# Side-chain replacements in a minibinder against the exodeoxyribonuclease 7 small subunit

The target was the exodeoxyribonuclease 7 small subunit from a Planctomycetota bacterium.

Target sequence: MAKSKTPPIEDCFAHIEEAINNLEDGDLPLEDALRMYESGLKHVRQARQHLDAFSQRLQAMRELEEQAFDSEGDDDETDAGA

Starting binder: MSKKLSKKEKKLGNLFNKLESALIGKIEKIKSESASDEEAELYSKILKKTRKFSKKVKKELKD

Here is the predicted structure of the unmutated complex.
């Protein structure tokens, strides 16, 4: 059986919301409340990993765009069209 | 730059704040129902550790 991938960020949000609801609605003893919090926290950290990965991809795309702009910027001869 | 990334970061922070509040509120309720001063002091120590840990996580999420 193939191992599951890291859940998408929306699944992480759903798991966090579930943990919040269980803490608020349930009459949990302290130990179970702490376990529910730890479960929610695990998904908070997974969601943060997703955001960091998105940020790295966006930064890489911005760098490619800047390289394209730098090439166009080095071509000052667009002024020479006069 | 990306509005989509900023919105998801804000949602994550809000969800963590709600998660923290839910746990803290639960422990405070259990503390208020404590049968003894010794039990209440235990829950106060747990609250302190929870708030300190949560503050550390919150800082990591904003960075």
């Amino acid at each position: 059986m193939a191992k599951s991938k890291t859940p998408p960020i929306e699944d992480c949000f759903a798991h966090i919301e579930e943990a919040i609801n269980n803490l608020e609605d349930g009459d949990l003893p302290l130990e179970d409340a702490l376990r529910m919090y730890e479960s929610g926290l695990k998904h908070v950290r997974q969601a943060r990993q997703h955001l960091d990965a998105f940020s790295q991809r966006l930064q890489a795309m911005r760098e490619l765009e800047e390289q394209a702009f730098d090439s166009e910027g080095d071509d000052d001869e667009t002024d020479a069209g006069a | 730059m990306s509005k989509k990334l900023s919105k998801k970061e804000k949602k994550l922070g809000n969800l963590f704040n709600k998660l923290e509040s839910a746990l803290i509120g639960k422990i405070e309720k259990i503390k208020s129902e404590s049968a003894s001063d010794e039990e209440a002091e235990l829950y106060s120590k747990i609250l302190k550790k929870t708030r300190k840990f949560s503050k550390k996580v919150k800082k990591e999420l904003k960075d």

All structures, and all judgments of whether binding rose, fell or held, came from computation rather than measurement.

## Helix 1 and the neighboring helix 2

The first variant was L5I+Y43R. Binder Leu5, in helix 1, had packed against target Leu51 and Ser55, and binder Tyr43, in helix 2, against target Leu30. Computed binding went down, and the starting design remained the template. Ile5 shifted to target Phe54 and Leu58, while Arg43 made no lasting contact. Target Leu30 also lost binder Ile27, though it gained Leu42. A charged side chain may cover this leucine poorly, but the replacements were not separated here.

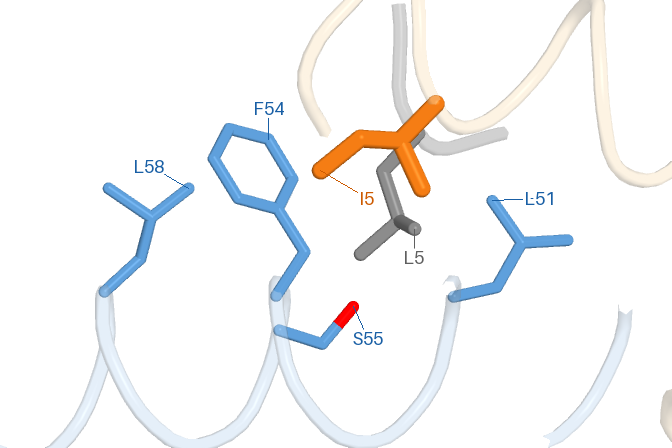
L5I is shown with target Leu51, Phe54, Ser55 and Leu58, with the old side chain gray, the new one orange and target residues blue. Here and below, any dashes link polar atoms that lie close in one sampled model; the text counts only contacts that most of the models share.

S2A replaced a serine near the binder's N-terminus that had no stable target contact. Predicted affinity was essentially unchanged, and the replacement was not kept. Ala2 only grazed target Leu58 and Arg62, suggesting a peripheral position.

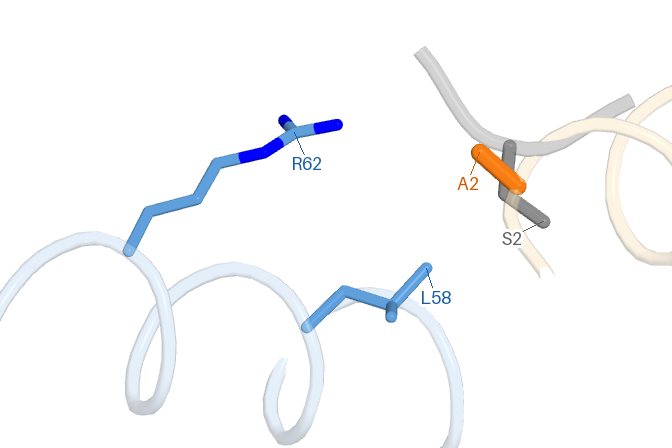
S2A is shown with target Leu58 and Arg62.

In L15I, the original helix 1 leucine had lain against target Phe13, Ile16 and Glu17. Computed binding held level, so the template stood. Ile15 kept the same partners, which probably explains the tolerance, although a few contacts elsewhere lapsed, including the salt bridge from binder Lys8 to target Glu10.

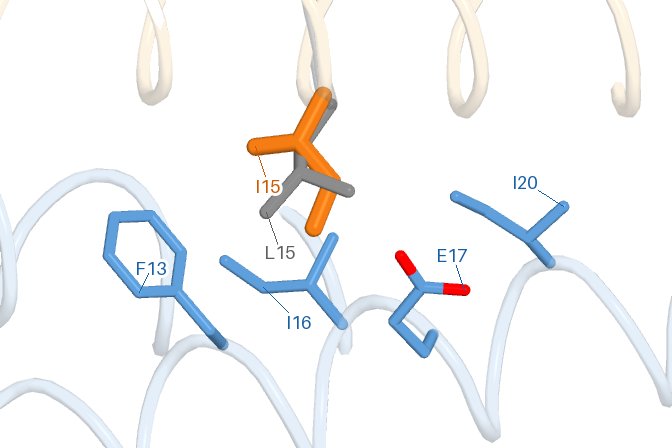
L15I is shown with target Phe13, Ile16, Glu17 and Ile20.

L19F enlarged a residue that had sat among target Ala19, Ile20, Tyr37 and Gly40. The variant was predicted to diminish binding and was dropped. Phe19 additionally reached target Leu23 and Leu41, but binder Leu15, Leu23 and Ile27 lost their contacts with target Ile16, Leu34 and Leu30, respectively. The ring may have been too bulky for a site that leucine already filled.

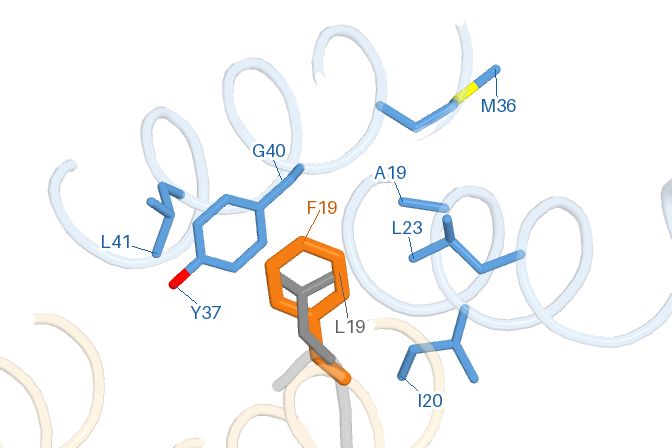
L19F is shown with target Ala19, Ile20, Leu23, Tyr37, Gly40 and Leu41.

S2V+E20L put hydrophobic side chains in place of binder Ser2, which had no steady partner, and Glu20, which brushed target Tyr37. The pair was expected to reduce affinity and was discarded. Val2 and Leu20 only skimmed target Leu58 and Tyr37, respectively, so neither apparently buried much surface. Meanwhile, binder Leu23 lost target Ala33, and binder Phe53 lost Tyr37.

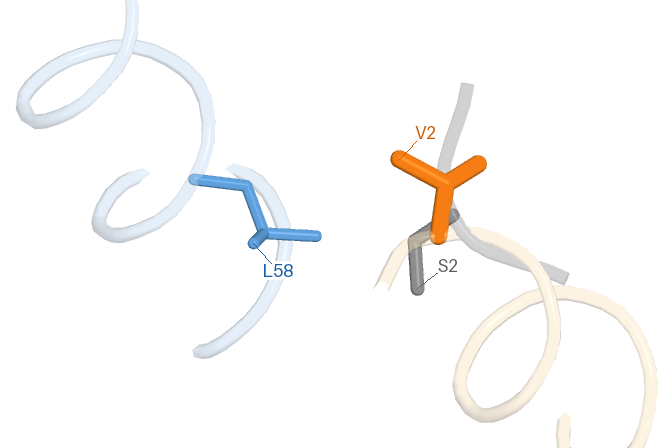
S2V is shown with target Leu58.

K8L+E20S removed two charges from helix 1. Lys8 had formed a salt bridge with target Glu10 and packed on Phe13, while Glu20 lay at the margin of target Tyr37. Computed binding went up, and this variant became the template. Leu8 spanned target Phe13 and Leu51, Ser20 remained marginal, and binder Met1 gained target Leu58. Hydrophobic packing may have outweighed the exposed salt bridge, although Ser20 could also have contributed.

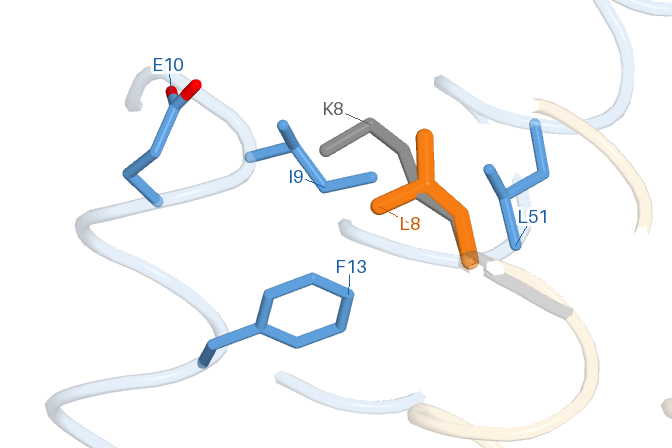
K8L is shown with target Ile9, Glu10, Phe13 and Leu51.

The next variant was L15A+L61W. Binder Leu15 had touched target Phe13 and Glu17. Leu61, late in helix 2, had packed on target Val44 and Arg48, with a backbone hydrogen bond to the latter. Predicted affinity fell, and neither replacement was kept. Ala15 reached only Phe13, and Trp61 retained the packing without the hydrogen bond. Binder Leu8 and Val57 also lost target Phe13 and Leu41, respectively. Too little side chain at 15, too much at 61, or both could account for this.

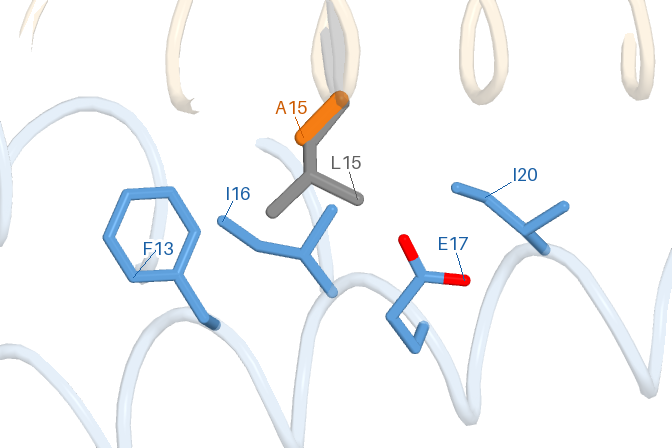
L15A is shown with target Phe13, Ile16, Glu17 and Ile20.

L5I was then tested alone, where binder Leu5 touched target Leu51, Phe54, Ser55 and Leu58. Computed binding was about the same, and leucine stayed. Ile5 retained only Phe54, so the other contacts appeared dispensable. This pointed to Y43R as the likelier liability in the first variant, although the template differed.

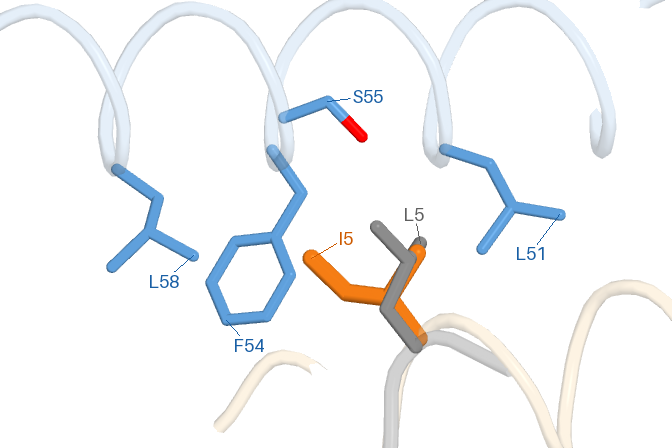
L5I is shown with target Leu51, Phe54, Ser55 and Leu58.

## The target loop and the helical face

K26Q altered a helix 1 lysine that had hydrogen-bonded to the backbone of target Gly26. The replacement was predicted to boost binding and entered the template. Gln26 bonded instead to the backbone of Leu28 in the target loop, and binder Lys29 gained a salt bridge with target Asp27. The shorter, neutral amide may have fitted the loop's backbone better while letting Lys29 pair with the acid.

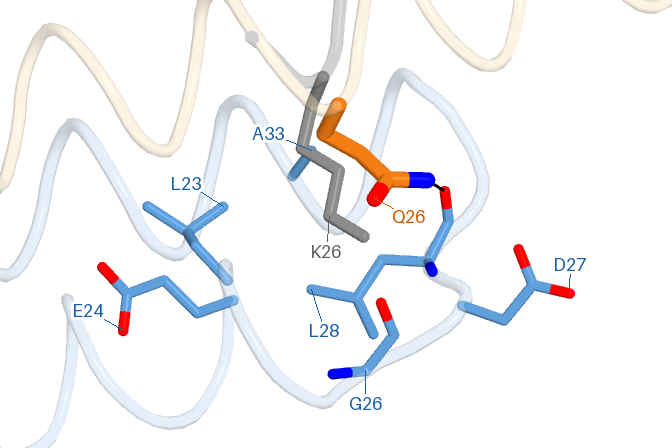
K26Q is shown with target Leu23, Gly26, Asp27 and Leu28.

In K18V+E60S, binder Lys18 had rested on target Ile20, and Glu60, in helix 2, had formed a salt bridge with target Arg45. This combination was expected to reduce affinity and was set aside. Val18 still touched Ile20. The salt bridge disappeared, while Ser60 and binder Asp63 made backbone hydrogen bonds to target Arg48. Losing an acid near these arginines may have mattered, as may valine's low helix propensity.

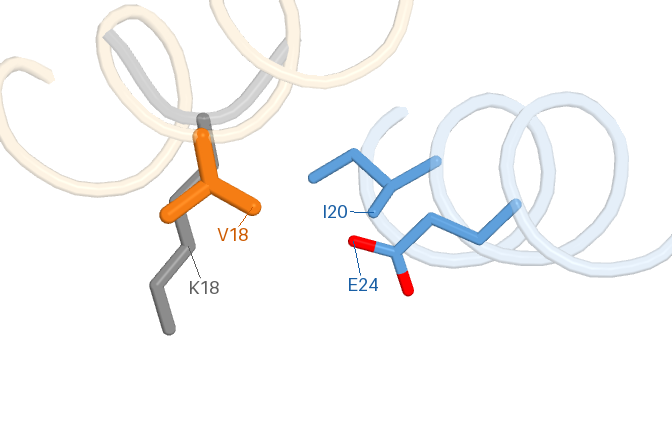
K18V is shown with target Ile20 and Glu24.

K11A+L15E+F53V changed both binder helices. Lys11 had packed on target Phe13, Leu15 on Phe13, Ile16 and Glu17, and Phe53 on Tyr37 and Leu41. Computed binding dropped, leaving the template in place. Ala11 kept Phe13, but Glu15 lost Ile16 and brought a like charge near target Glu17. Val53 scarcely reached Tyr37, and binder Leu8 lost Phe13. Repulsion and thinner hydrophobic packing were both plausible causes.

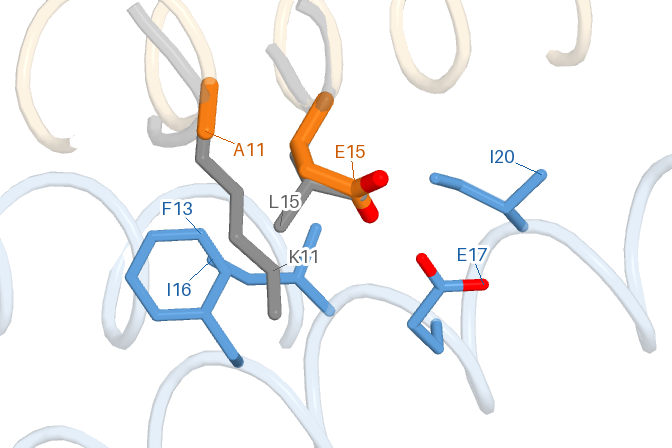
L15E and K11A are shown with target Phe13, Ile16, Glu17 and Ile20.

K11E+L61I replaced the binder's Lys11, on target Phe13, and Leu61, on target Val44 and Arg48. No clear change in affinity was predicted, and the pair was not adopted. Glu11 still packed on Phe13, despite lying near target Glu17. Ile61 kept Val44 and the backbone hydrogen bond to Arg48 but no longer packed on that arginine. The retained contacts apparently sufficed.

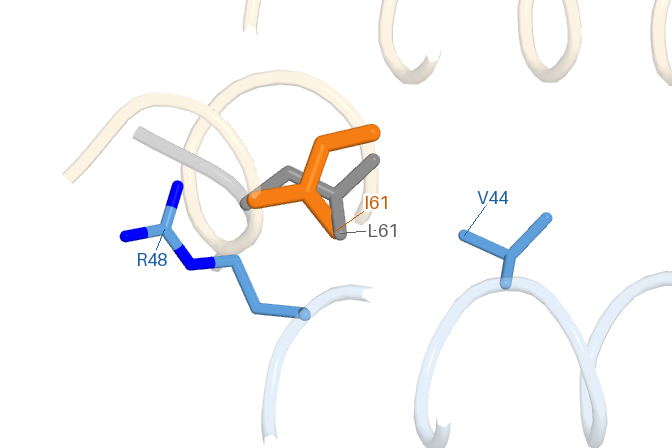
L61I is shown with target Val44 and Arg48.

A22V+V57I+L61W enlarged three binder side chains. Ala22 had touched target Leu23, Val57 had touched Leu41, and Leu61 had engaged Val44 and Arg48. Computed binding went down sharply, and the variant was dropped. Val22 spread onto target Ile20 and Glu24 as well, Ile57 nearly lost Leu41, and Trp61 again lacked the backbone hydrogen bond. Crowding was a likely cause, though it could not be assigned to one position.

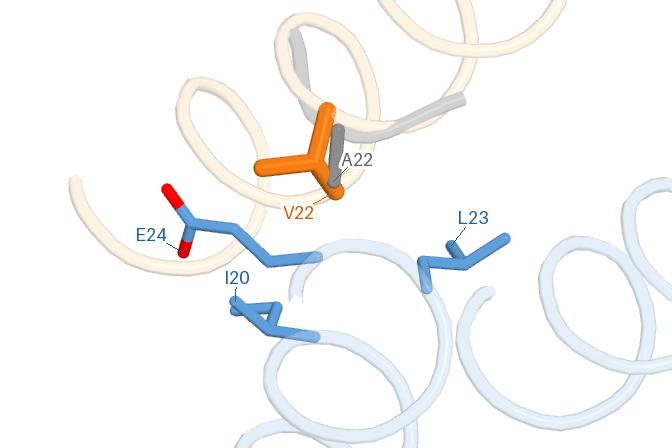
A22V is shown with target Ile20, Leu23 and Glu24.

## The two ends of the interface

L5I recurred on the Gln26 template, with binder Leu5 again against target Leu51, Phe54, Ser55 and Leu58. Predicted binding stayed much as it was, and Leu5 was retained. Ile5 contacted Phe54 and Leu58, consistent with a patch that accepts either aliphatic shape.

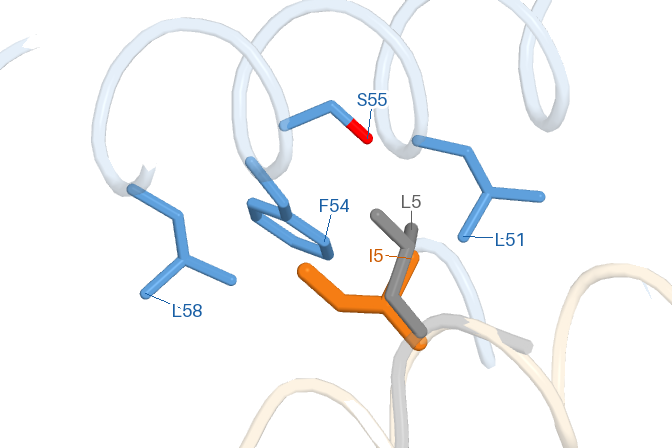
L5I is shown with target Leu51, Phe54, Ser55 and Leu58.

In E9Q+I30L+D63N, binder Glu9 had packed on target Leu51, Ile30 had packed on target Leu30, and the C-terminal Asp63 had no persistent partner. The set was expected to enhance affinity and became the template. Gln9 and binder Leu30 kept the same partners. Asn63 and binder Glu60 made backbone hydrogen bonds to target Arg48, while binder Val57 lost target Leu41. Removing negative charge may have suited this acidic target, and leucine favors helices, but no single replacement could be credited.

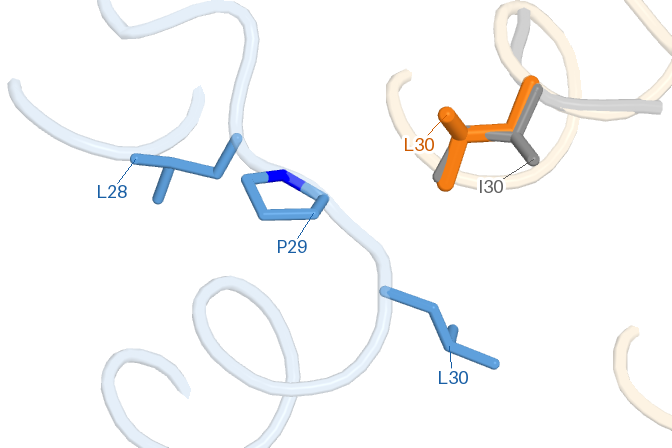
I30L is shown with target Leu28, Pro29 and Leu30.

Q26M+L30M+F53L followed. Binder Gln26 had packed on target Asp27 and bonded to the Leu28 backbone, binder Leu30 had met target Leu30, and Phe53 had covered target Tyr37 and Leu41. The variant was predicted to diminish binding and was not carried forward. Met30 and Leu53 kept those partners. Met26 packed on target Leu23, Leu28 and Ala33, but the hydrogen bond and the salt bridge from binder Lys29 were gone. These polar losses offered a plausible, though unisolated, explanation.

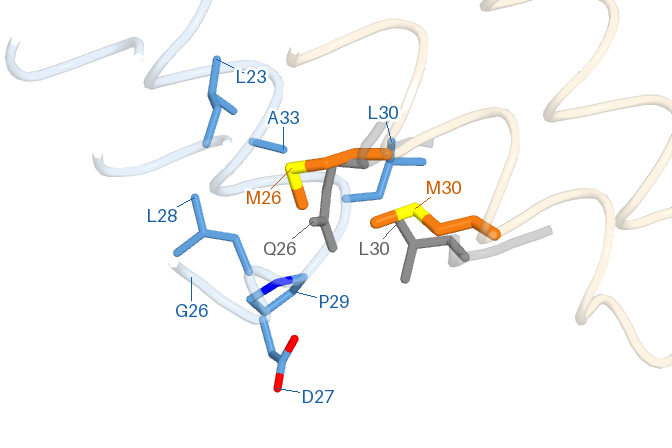
Q26M and L30M are shown with target Leu23, Asp27, Leu28, Leu30 and Ala33.

N17S changed a helix 1 asparagine with no regular target contact. Computed binding scarcely moved, and the template was kept. Ser17 likewise stayed off the interface, which probably explains the result, although binder Glu60 regained its salt bridge with target Arg45.

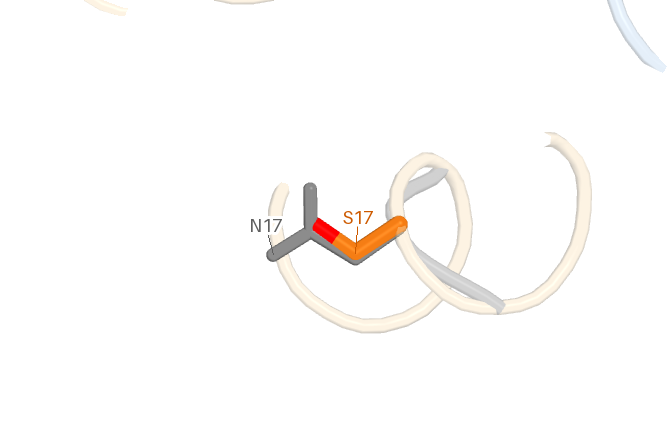
N17S is shown with no target residue close enough to be drawn.

## The interface as a whole

The best design carried K8L+E9Q+E20S+K26Q+I30L+D63N. Its modelled interface was confident, and its predicted binding was far better than that of the start.

Final binder: MSKKLSKLQKKLGNLFNKLSSALIGQIEKLKSESASDEEAELYSKILKKTRKFSKKVKKELKN

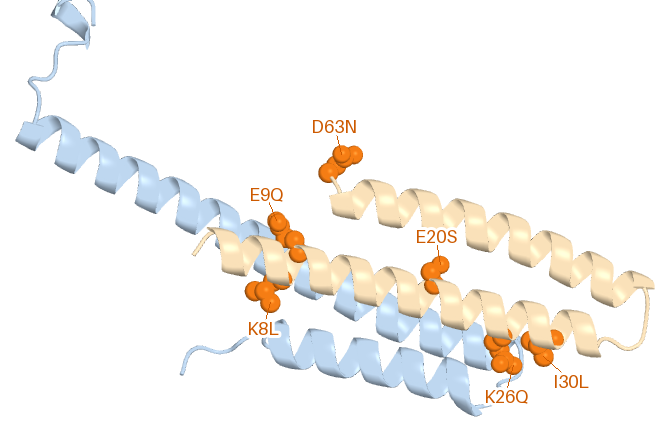
The final complex is shown with the target pale blue, the binder pale orange and side chains that differ from the start as orange spheres.

The predictions favored a largely aliphatic stripe along binder helix 1. Leucines at 8, 12, 15, 19 and 23, together with Phe16, covered the target's hydrophobic face around Phe13, Ile20, Tyr37, Val44 and Leu51, although positions 12, 16 and 23 were never varied. Binder Ile27, Leu30 and Tyr43 surrounded target Leu30, while Phe53 and Leu61 added packing from helix 2. Isoleucine was tolerated at 5, 15 and 61.

At the edges, the favored design used polar groups: Gln26 bonded to the target loop's backbone, Lys29 paired with target Asp27, and the binder's C-terminal backbone bonded to target Arg48.

The predictions argued against phenylalanine at 19, despite its extra contacts. Less certainly, because these came in combinations, they disfavored added bulk at 22, 57 and 61, alanine or glutamate at 15, arginine at 43, smaller side chains at 53 and the loss of hydrogen bonding at 26.